# Designing a nanobody against an Lrp/AsnC family regulator

The target was an Lrp/AsnC family transcriptional regulator from Alphaproteobacteria.

Target sequence: MALVFVQFRCTPGQTYDVANAIWDREVVSELYSTSGDYDLIAKVYIPEDQDVGHYLSSRLFDIPGIQRTLTTMTFKAF

Starting nanobody, numbered sequentially along the chain: QVQLQESGGGLVQAGGSLRLSCAASGFTGLIVVVGWYRQAPGKEREFVAAIWSSGTIKYADSVKGRFTISRDNAKNTVYLQMNSLKPEDTAVYYCAALELKDGLFTRYWGQGTQVTVSS

Predicted starting complex, target first:
Amino acid sequence: MALVFVQFRCTPGQTYDVANAIWDREVVSELYSTSGDYDLIAKVYIPEDQDVGHYLSSRLFDIPGIQRTLTTMTFKAF
Amino acid sequence: QVQLQESGGGLVQAGGSLRLSCAASGFTGLIVVVGWYRQAPGKEREFVAAIWSSGTIKYADSVKGRFTISRDNAKNTVYLQMNSLKPEDTAVYYCAALELKDGLFTRYWGQGTQVTVSS
Repeated sequence: MALVFVQFRCTPGQTYDVANAIWDREVVSELYSTSGDYDLIAKVYIPEDQDVGHYLSSRLFDIPGIQRTLTTMTFKAF
Repeated sequence: QVQLQESGGGLVQAGGSLRLSCAASGFTGLIVVVGWYRQAPGKEREFVAAIWSSGTIKYADSVKGRFTISRDNAKNTVYLQMNSLKPEDTAVYYCAALELKDGLFTRYWGQGTQVTVSS
């Protein structure tokens, strides 16, 4: 499993509805609301044989309240 | 600038067909998925169909078997063939695309095209 972090920018006023939709997809291991330019951050484990972009978009694209995501790849845990 | 231009909307009788087009321009990153949403009067915008760059296709349950999404091999245009149209399909149809650039997925919306299905 590869670990990535995903930040979500949501349509104003829809953050908690988006968070519930993301959680119900069972794609994230942890999900938090955040301050700053993004509204949510998730911890996501992805099978190593999967393309990260396709894995995430295929599970999340049908949630209309997601305006933008930023995926941060990880290389090594300490 | 990134642009998504819908066309092909209009008025059609129940049981009829329409074909929507979405022409994309101005993208500098990878277009990961292009899809269609719709918004009926007084309702929230809902997912209809999408096609990924991999060739994967997804449909909302309400349109399966009636709608077909496809992509032109010349690129930059996605089609939605809508058959067996019903009055409940009446909505503004929006093209949406997801661009991947430098780890950033950004969703872009078209301006929408009206589809009206009369009984």

None of these binders was made or tested; all structures and binding effects were computed.

## 1. Leucine 98 to glutamine

Changing the binder's leucine 98 to glutamine, in CDR3, was predicted to be harmful. Neither version could be placed reliably on the target, so contacts offered no explanation. The starting design remained the template, the best design so far.

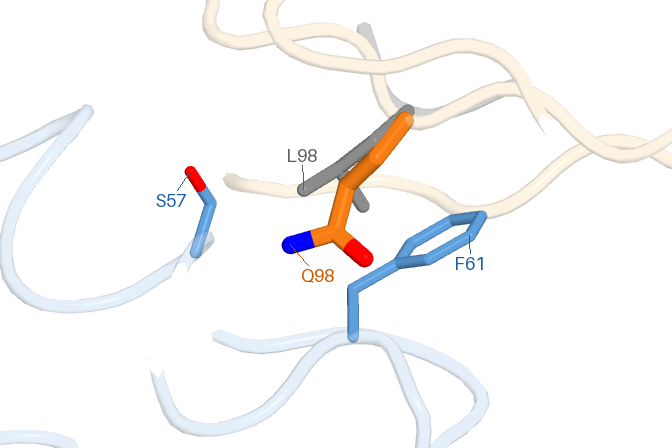
Leucine 98 (gray) to glutamine (orange), with target Ser57 and Phe61 in blue. Here and below, any dashes link polar atoms that lie close in one sampled model; only those that persist from model to model count as bonds in the text.

## 2. Phenylalanine 105 to leucine

Phenylalanine 105 to leucine, also in CDR3, was predicted to be helpful and entered the template. The previously unplaced binder now had a credible pose, with Leu105 hydrogen-bonded backbone to backbone with Thr69 in a target strand. That bond needs no particular side chain, so leucine may simply have fitted where the larger ring did not.

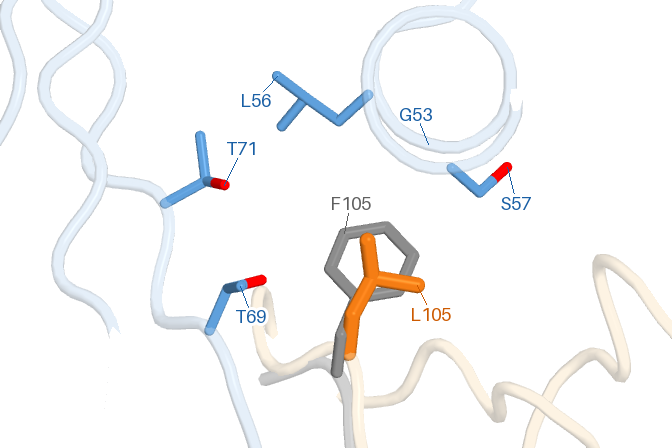
Phenylalanine 105 to leucine, with target Gly53, Leu56 and Thr69.

## 3. Arginine 107 to valine

The prediction for arginine 107 to valine, in CDR3, was strongly harmful. Arginine had hydrogen-bonded to the target backbone at Phe61, Ile63 and Ile66, while its own backbone paired with target Gln67. With valine, no reliable pose remained, probably because a short, nonpolar side chain cannot replace arginine's several hydrogen-bond donors.

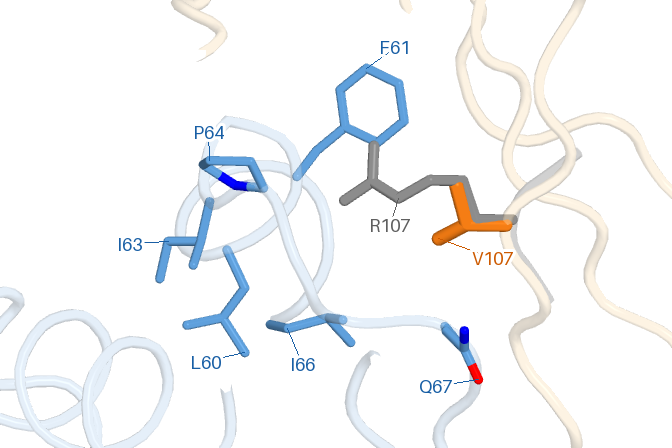
Arginine 107 to valine, with target Phe61, Ile63, Ile66 and Gln67.

## 4. Glycine 103 to aspartate

In CDR3, glycine 103 to aspartate was predicted to be helpful and was kept. Both residues paired backbones with target Thr71, but the binder's Arg107 now also rested against target Phe61 and Gln67. Replacing flexible glycine may have steadied the loop along the strand.

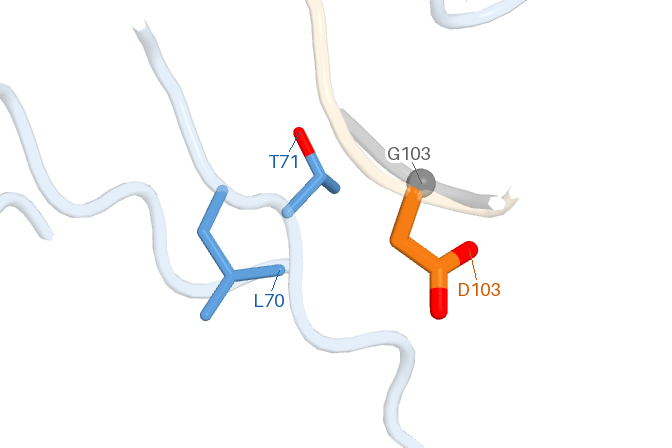
Glycine 103 to aspartate, with target Leu70 and Thr71.

## 5. Tryptophan 52 to phenylalanine

Tryptophan 52 to phenylalanine, in CDR2, came out as harmful in the prediction. Tryptophan had covered His54, Ser57 and Ser58 on the target helix and hydrogen-bonded to Ser57. Phenylalanine, smaller and without a ring nitrogen, reached only Ser58. Binder Leu105 gained contact with target Ser57, but binder Ser54 lost its hydrogen bond to target His54.

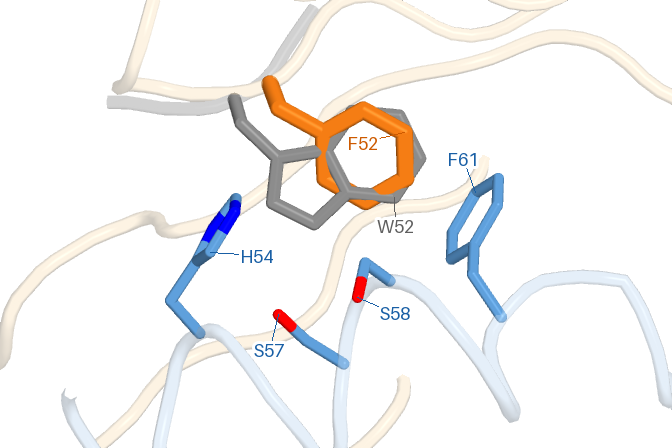
Tryptophan 52 to phenylalanine, with target His54, Ser57 and Ser58.

## 6. Aspartate 103 to leucine and arginine 107 to methionine

Together, aspartate 103 to leucine and arginine 107 to methionine were predicted to be very harmful. Both positions kept their backbone pairing, and methionine still lay against target Phe61 and Gln67. However, arginine's bonds to the target loop backbone vanished, and target Pro64 lost contact with both this position and binder Trp109. These losses suggested position 107 as the cause, though neither change was tried alone.

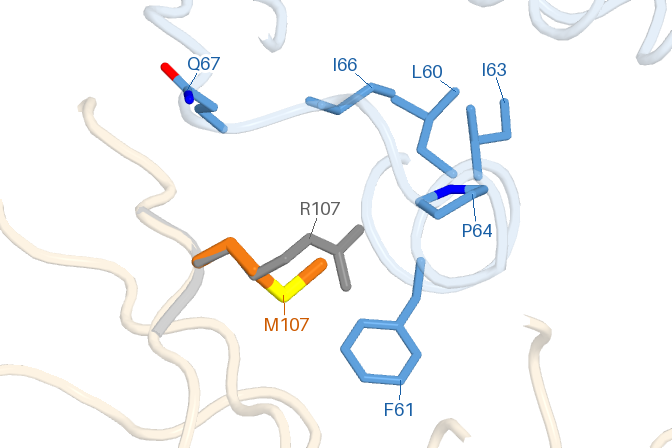
Arginine 107 to methionine, with target Phe61, Ile63, Pro64 and Ile66.

## 7. Leucine 104 to tryptophan

Leucine 104 to tryptophan, in CDR3, was predicted to be harmless but about neutral, so the template kept leucine. Tryptophan preserved the contacts with target Arg68 and Leu70 and added Tyr38, while binder Thr106 settled against target Arg68. The site apparently had room for bulk without rewarding it.

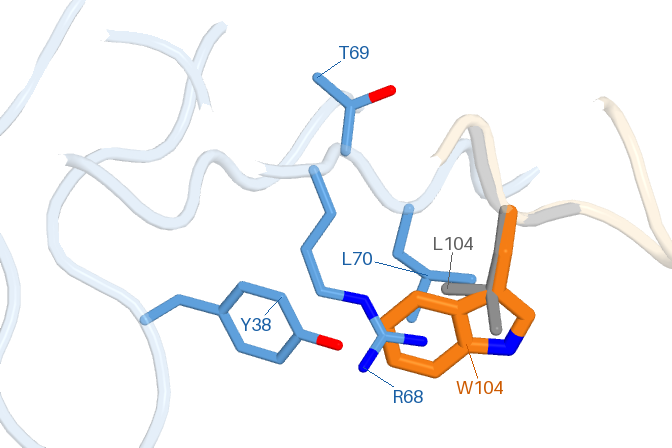
Leucine 104 to tryptophan, with target Tyr38, Arg68 and Leu70.

## 8. Leucine 30 to arginine

A helpful effect was predicted for leucine 30 to arginine, in CDR1, and the change joined the template. Leucine had made no lasting contact, whereas arginine formed a salt bridge with target Asp51. Its length and positive charge probably brought this acidic loop residue into the interface.

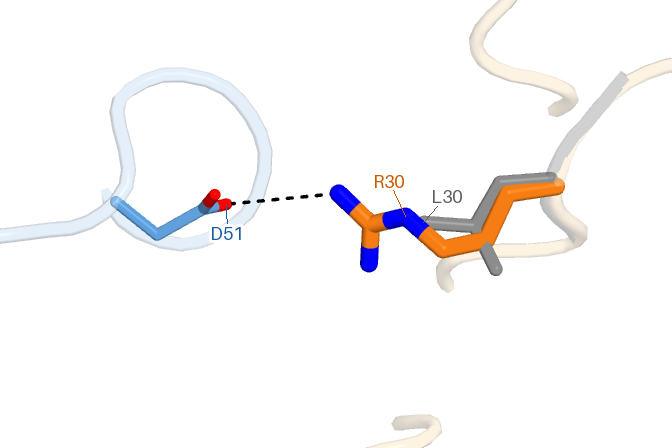
Leucine 30 to arginine, with target Asp51.

## 9. Aspartate 103 to glycine and leucine 105 to phenylalanine

Reverting aspartate 103 to glycine and leucine 105 to phenylalanine was predicted to be severely harmful. These positions had paired with target Thr71 and Thr69; afterward, the binder could not be placed with confidence. Its Arg30 was evidently not enough to hold it with the original CDR3.

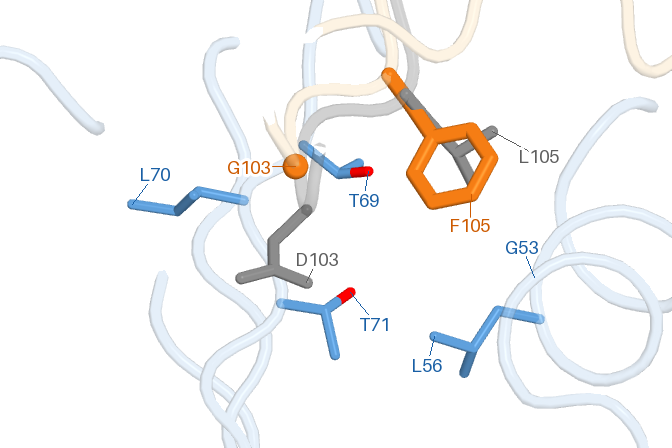
Aspartate 103 to glycine and leucine 105 to phenylalanine, with target Thr69 and Thr71.

## 10. Aspartate 103 to leucine and arginine 107 to valine

This step combined aspartate 103 to leucine with arginine 107 to valine and was predicted to be very harmful. The template's bonds to the target strand and loop gave way to an uncertain pose. Valine alone had done the same in step 3, so the leucine's share was unknown.

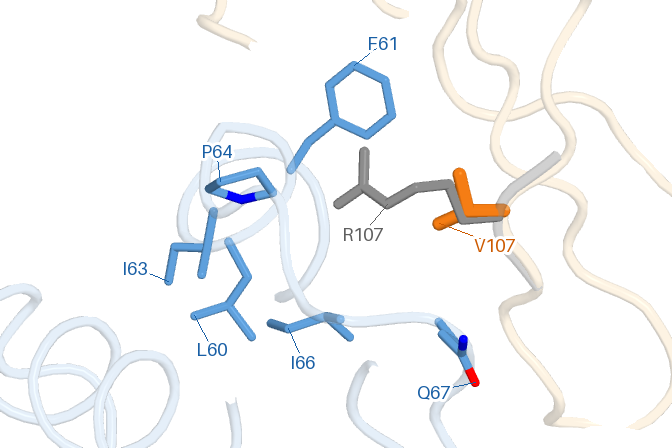
Arginine 107 to valine, with target Phe61, Ile63, Ile66 and Gln67.

## 11. Lysine 58 to arginine

Lysine 58 to arginine, in CDR2, was predicted to be harmful. Arginine kept lysine's salt bridge with target Asp62, pressed against that residue and added a hydrogen bond to the backbone of target Ser58. These contacts did not explain the setback.

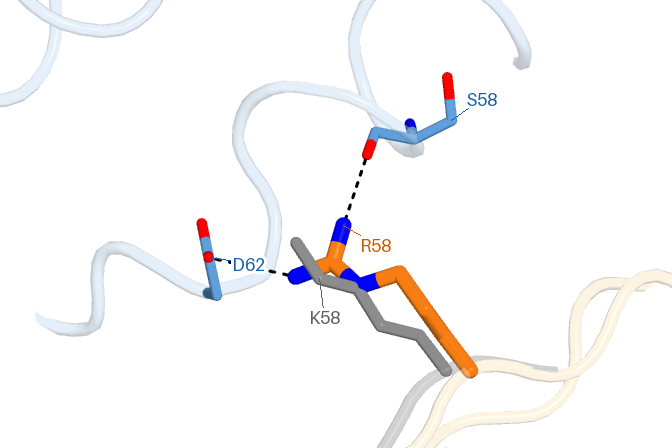
Lysine 58 to arginine, with target Ser58 and Asp62.

## 12. Tryptophan 52 to phenylalanine

Repeated on the template carrying Arg30, tryptophan 52 to phenylalanine was predicted to be strongly harmful. Phenylalanine held on to target His54, Ser57 and Ser58 but lost the contact with Phe61 and the hydrogen bond to Ser57. That bond disappeared in both attempts, suggesting that tryptophan's ring nitrogen mattered alongside its size.

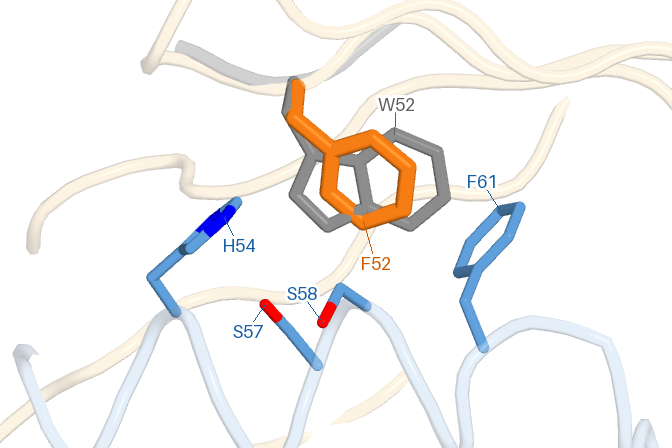
Tryptophan 52 to phenylalanine, with target His54, Ser57, Ser58 and Phe61.

## 13. Leucine 98 to threonine and leucine 104 to alanine

The pair leucine 98 to threonine and leucine 104 to alanine was predicted to be highly harmful. Threonine kept target Phe61 but lost Ser57, and alanine only grazed the strand where leucine had covered target Arg68 and Leu70.

Binder Val33, Tyr37 and Phe47 also stopped packing against target Phe61, although binder Leu105 began to, and binder Lys58 came near the like-charged target Arg25. The smaller side chains probably let the interface shift, but their effects could not be separated.

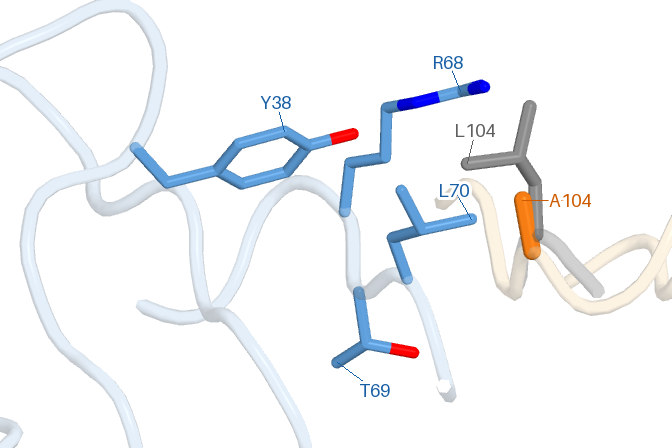
Leucine 104 to alanine, with target Arg68, Thr69 and Leu70.

## 14. Leucine 105 to asparagine

A harmful effect was predicted for leucine 105 to asparagine. The backbone bond to target Thr69 survived, but binder Arg30 lost its salt bridge, and binder Ala96 and Leu98 parted from target Phe61 and Ser57, respectively. A polar side chain here may have altered how the binder sat.

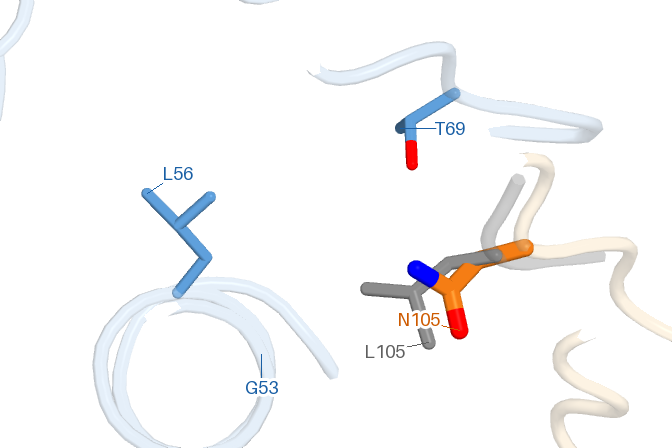
Leucine 105 to asparagine, with target Gly53, Leu56 and Thr69.

## 15. Leucine 105 to phenylalanine

On its own, leucine 105 to phenylalanine was predicted to be very harmful. Phenylalanine kept the bond to target Thr69 and touched Gly53, while binder Arg107 gained a bond to the backbone of target Pro64. Yet the contacts lost in step 14 were lost again. As step 2 had suggested, the ring seemed too bulky beside the helix.

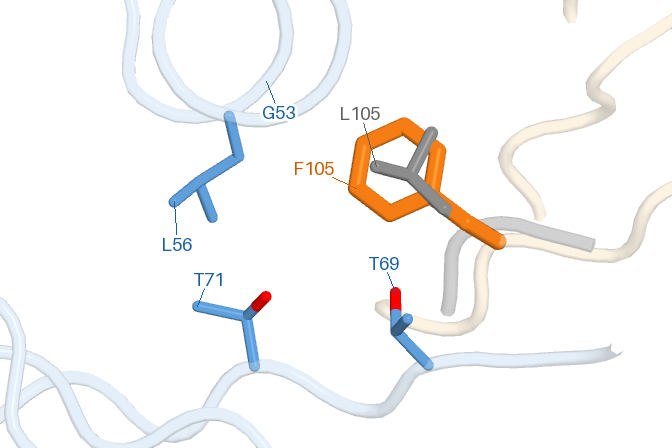
Leucine 105 to phenylalanine, with target Gly53, Leu56 and Thr69.

## 16. Glycine 35 to tryptophan

In CDR1, glycine 35 to tryptophan was predicted to be severely harmful. Glycine had only brushed target Phe61, and with tryptophan no dependable pose emerged. The large side chain probably filled the space that the target's ring needed.

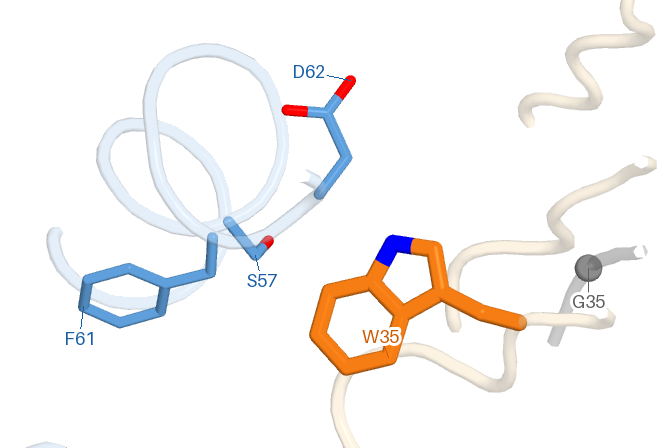
Glycine 35 to tryptophan, with target Ser57, Phe61 and Asp62.

## 17. Serine 54 to tyrosine and leucine 100 to histidine

Serine 54 to tyrosine in CDR2 and leucine 100 to histidine in CDR3 were jointly predicted to be helpful, and both were kept. Tyrosine traded serine's hydrogen bond with target His54 for packing against it. Histidine reached target Gly53, whereas leucine had had no consistent partner, and binder Leu105 now nestled against target Gly53 and Leu56. Fuller coverage of the helix may explain the gain, but neither change could be credited alone.

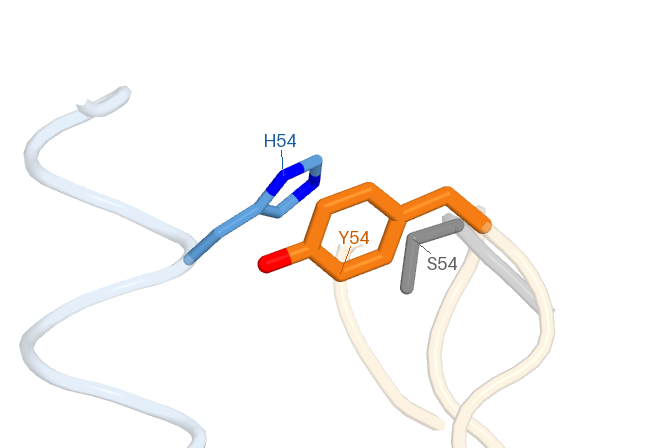
Serine 54 to tyrosine, with target His54.

## The final design and what the target wants

Step 17 gave the best design, predicted to be far better than the start and modelled with a confident interface. It carried Arg30, Tyr54, His100, Asp103 and Leu105.

Final sequence: QVQLQESGGGLVQAGGSLRLSCAASGFTGRIVVVGWYRQAPGKEREFVAAIWSYGTIKYADSVKGRFTISRDNAKNTVYLQMNSLKPEDTAVYYCAALEHKDDLLTRYWGQGTQVTVSS

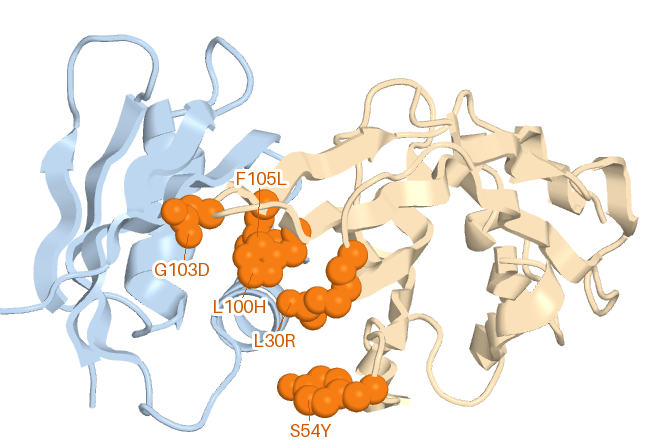
The final complex, with the target pale blue, the binder pale orange and side chains that differ from the start as orange spheres.

The predictions favored a CDR3 whose backbone at positions 103, 105 and 107 paired with target Thr71, Thr69 and Gln67. They preferred aspartate over glycine at binder position 103, medium-sized, nonpolar leucine at 105, and arginine at 107 to bond with the target loop. Position 104 accepted leucine or tryptophan.

They also favored a pocket for target Phe61, lined by binder Val33, Tyr37, Phe47, Ala50, Trp52, Ala96 and Leu98 and apparently kept open by Gly35. Along the target helix, the binder did best with hydrogen-bonding Trp52 and the Tyr54 and His100 pair. Its Arg30 and Lys58 supplied positive charges for target Asp51 and Asp62.

In the binder, the predictions disfavored replacing Arg107 with nonpolar residues, phenylalanine at 52 or 105, asparagine at 105, glutamine at 98, arginine at 58, bulk at 35, and shrinking 98 and 104 together.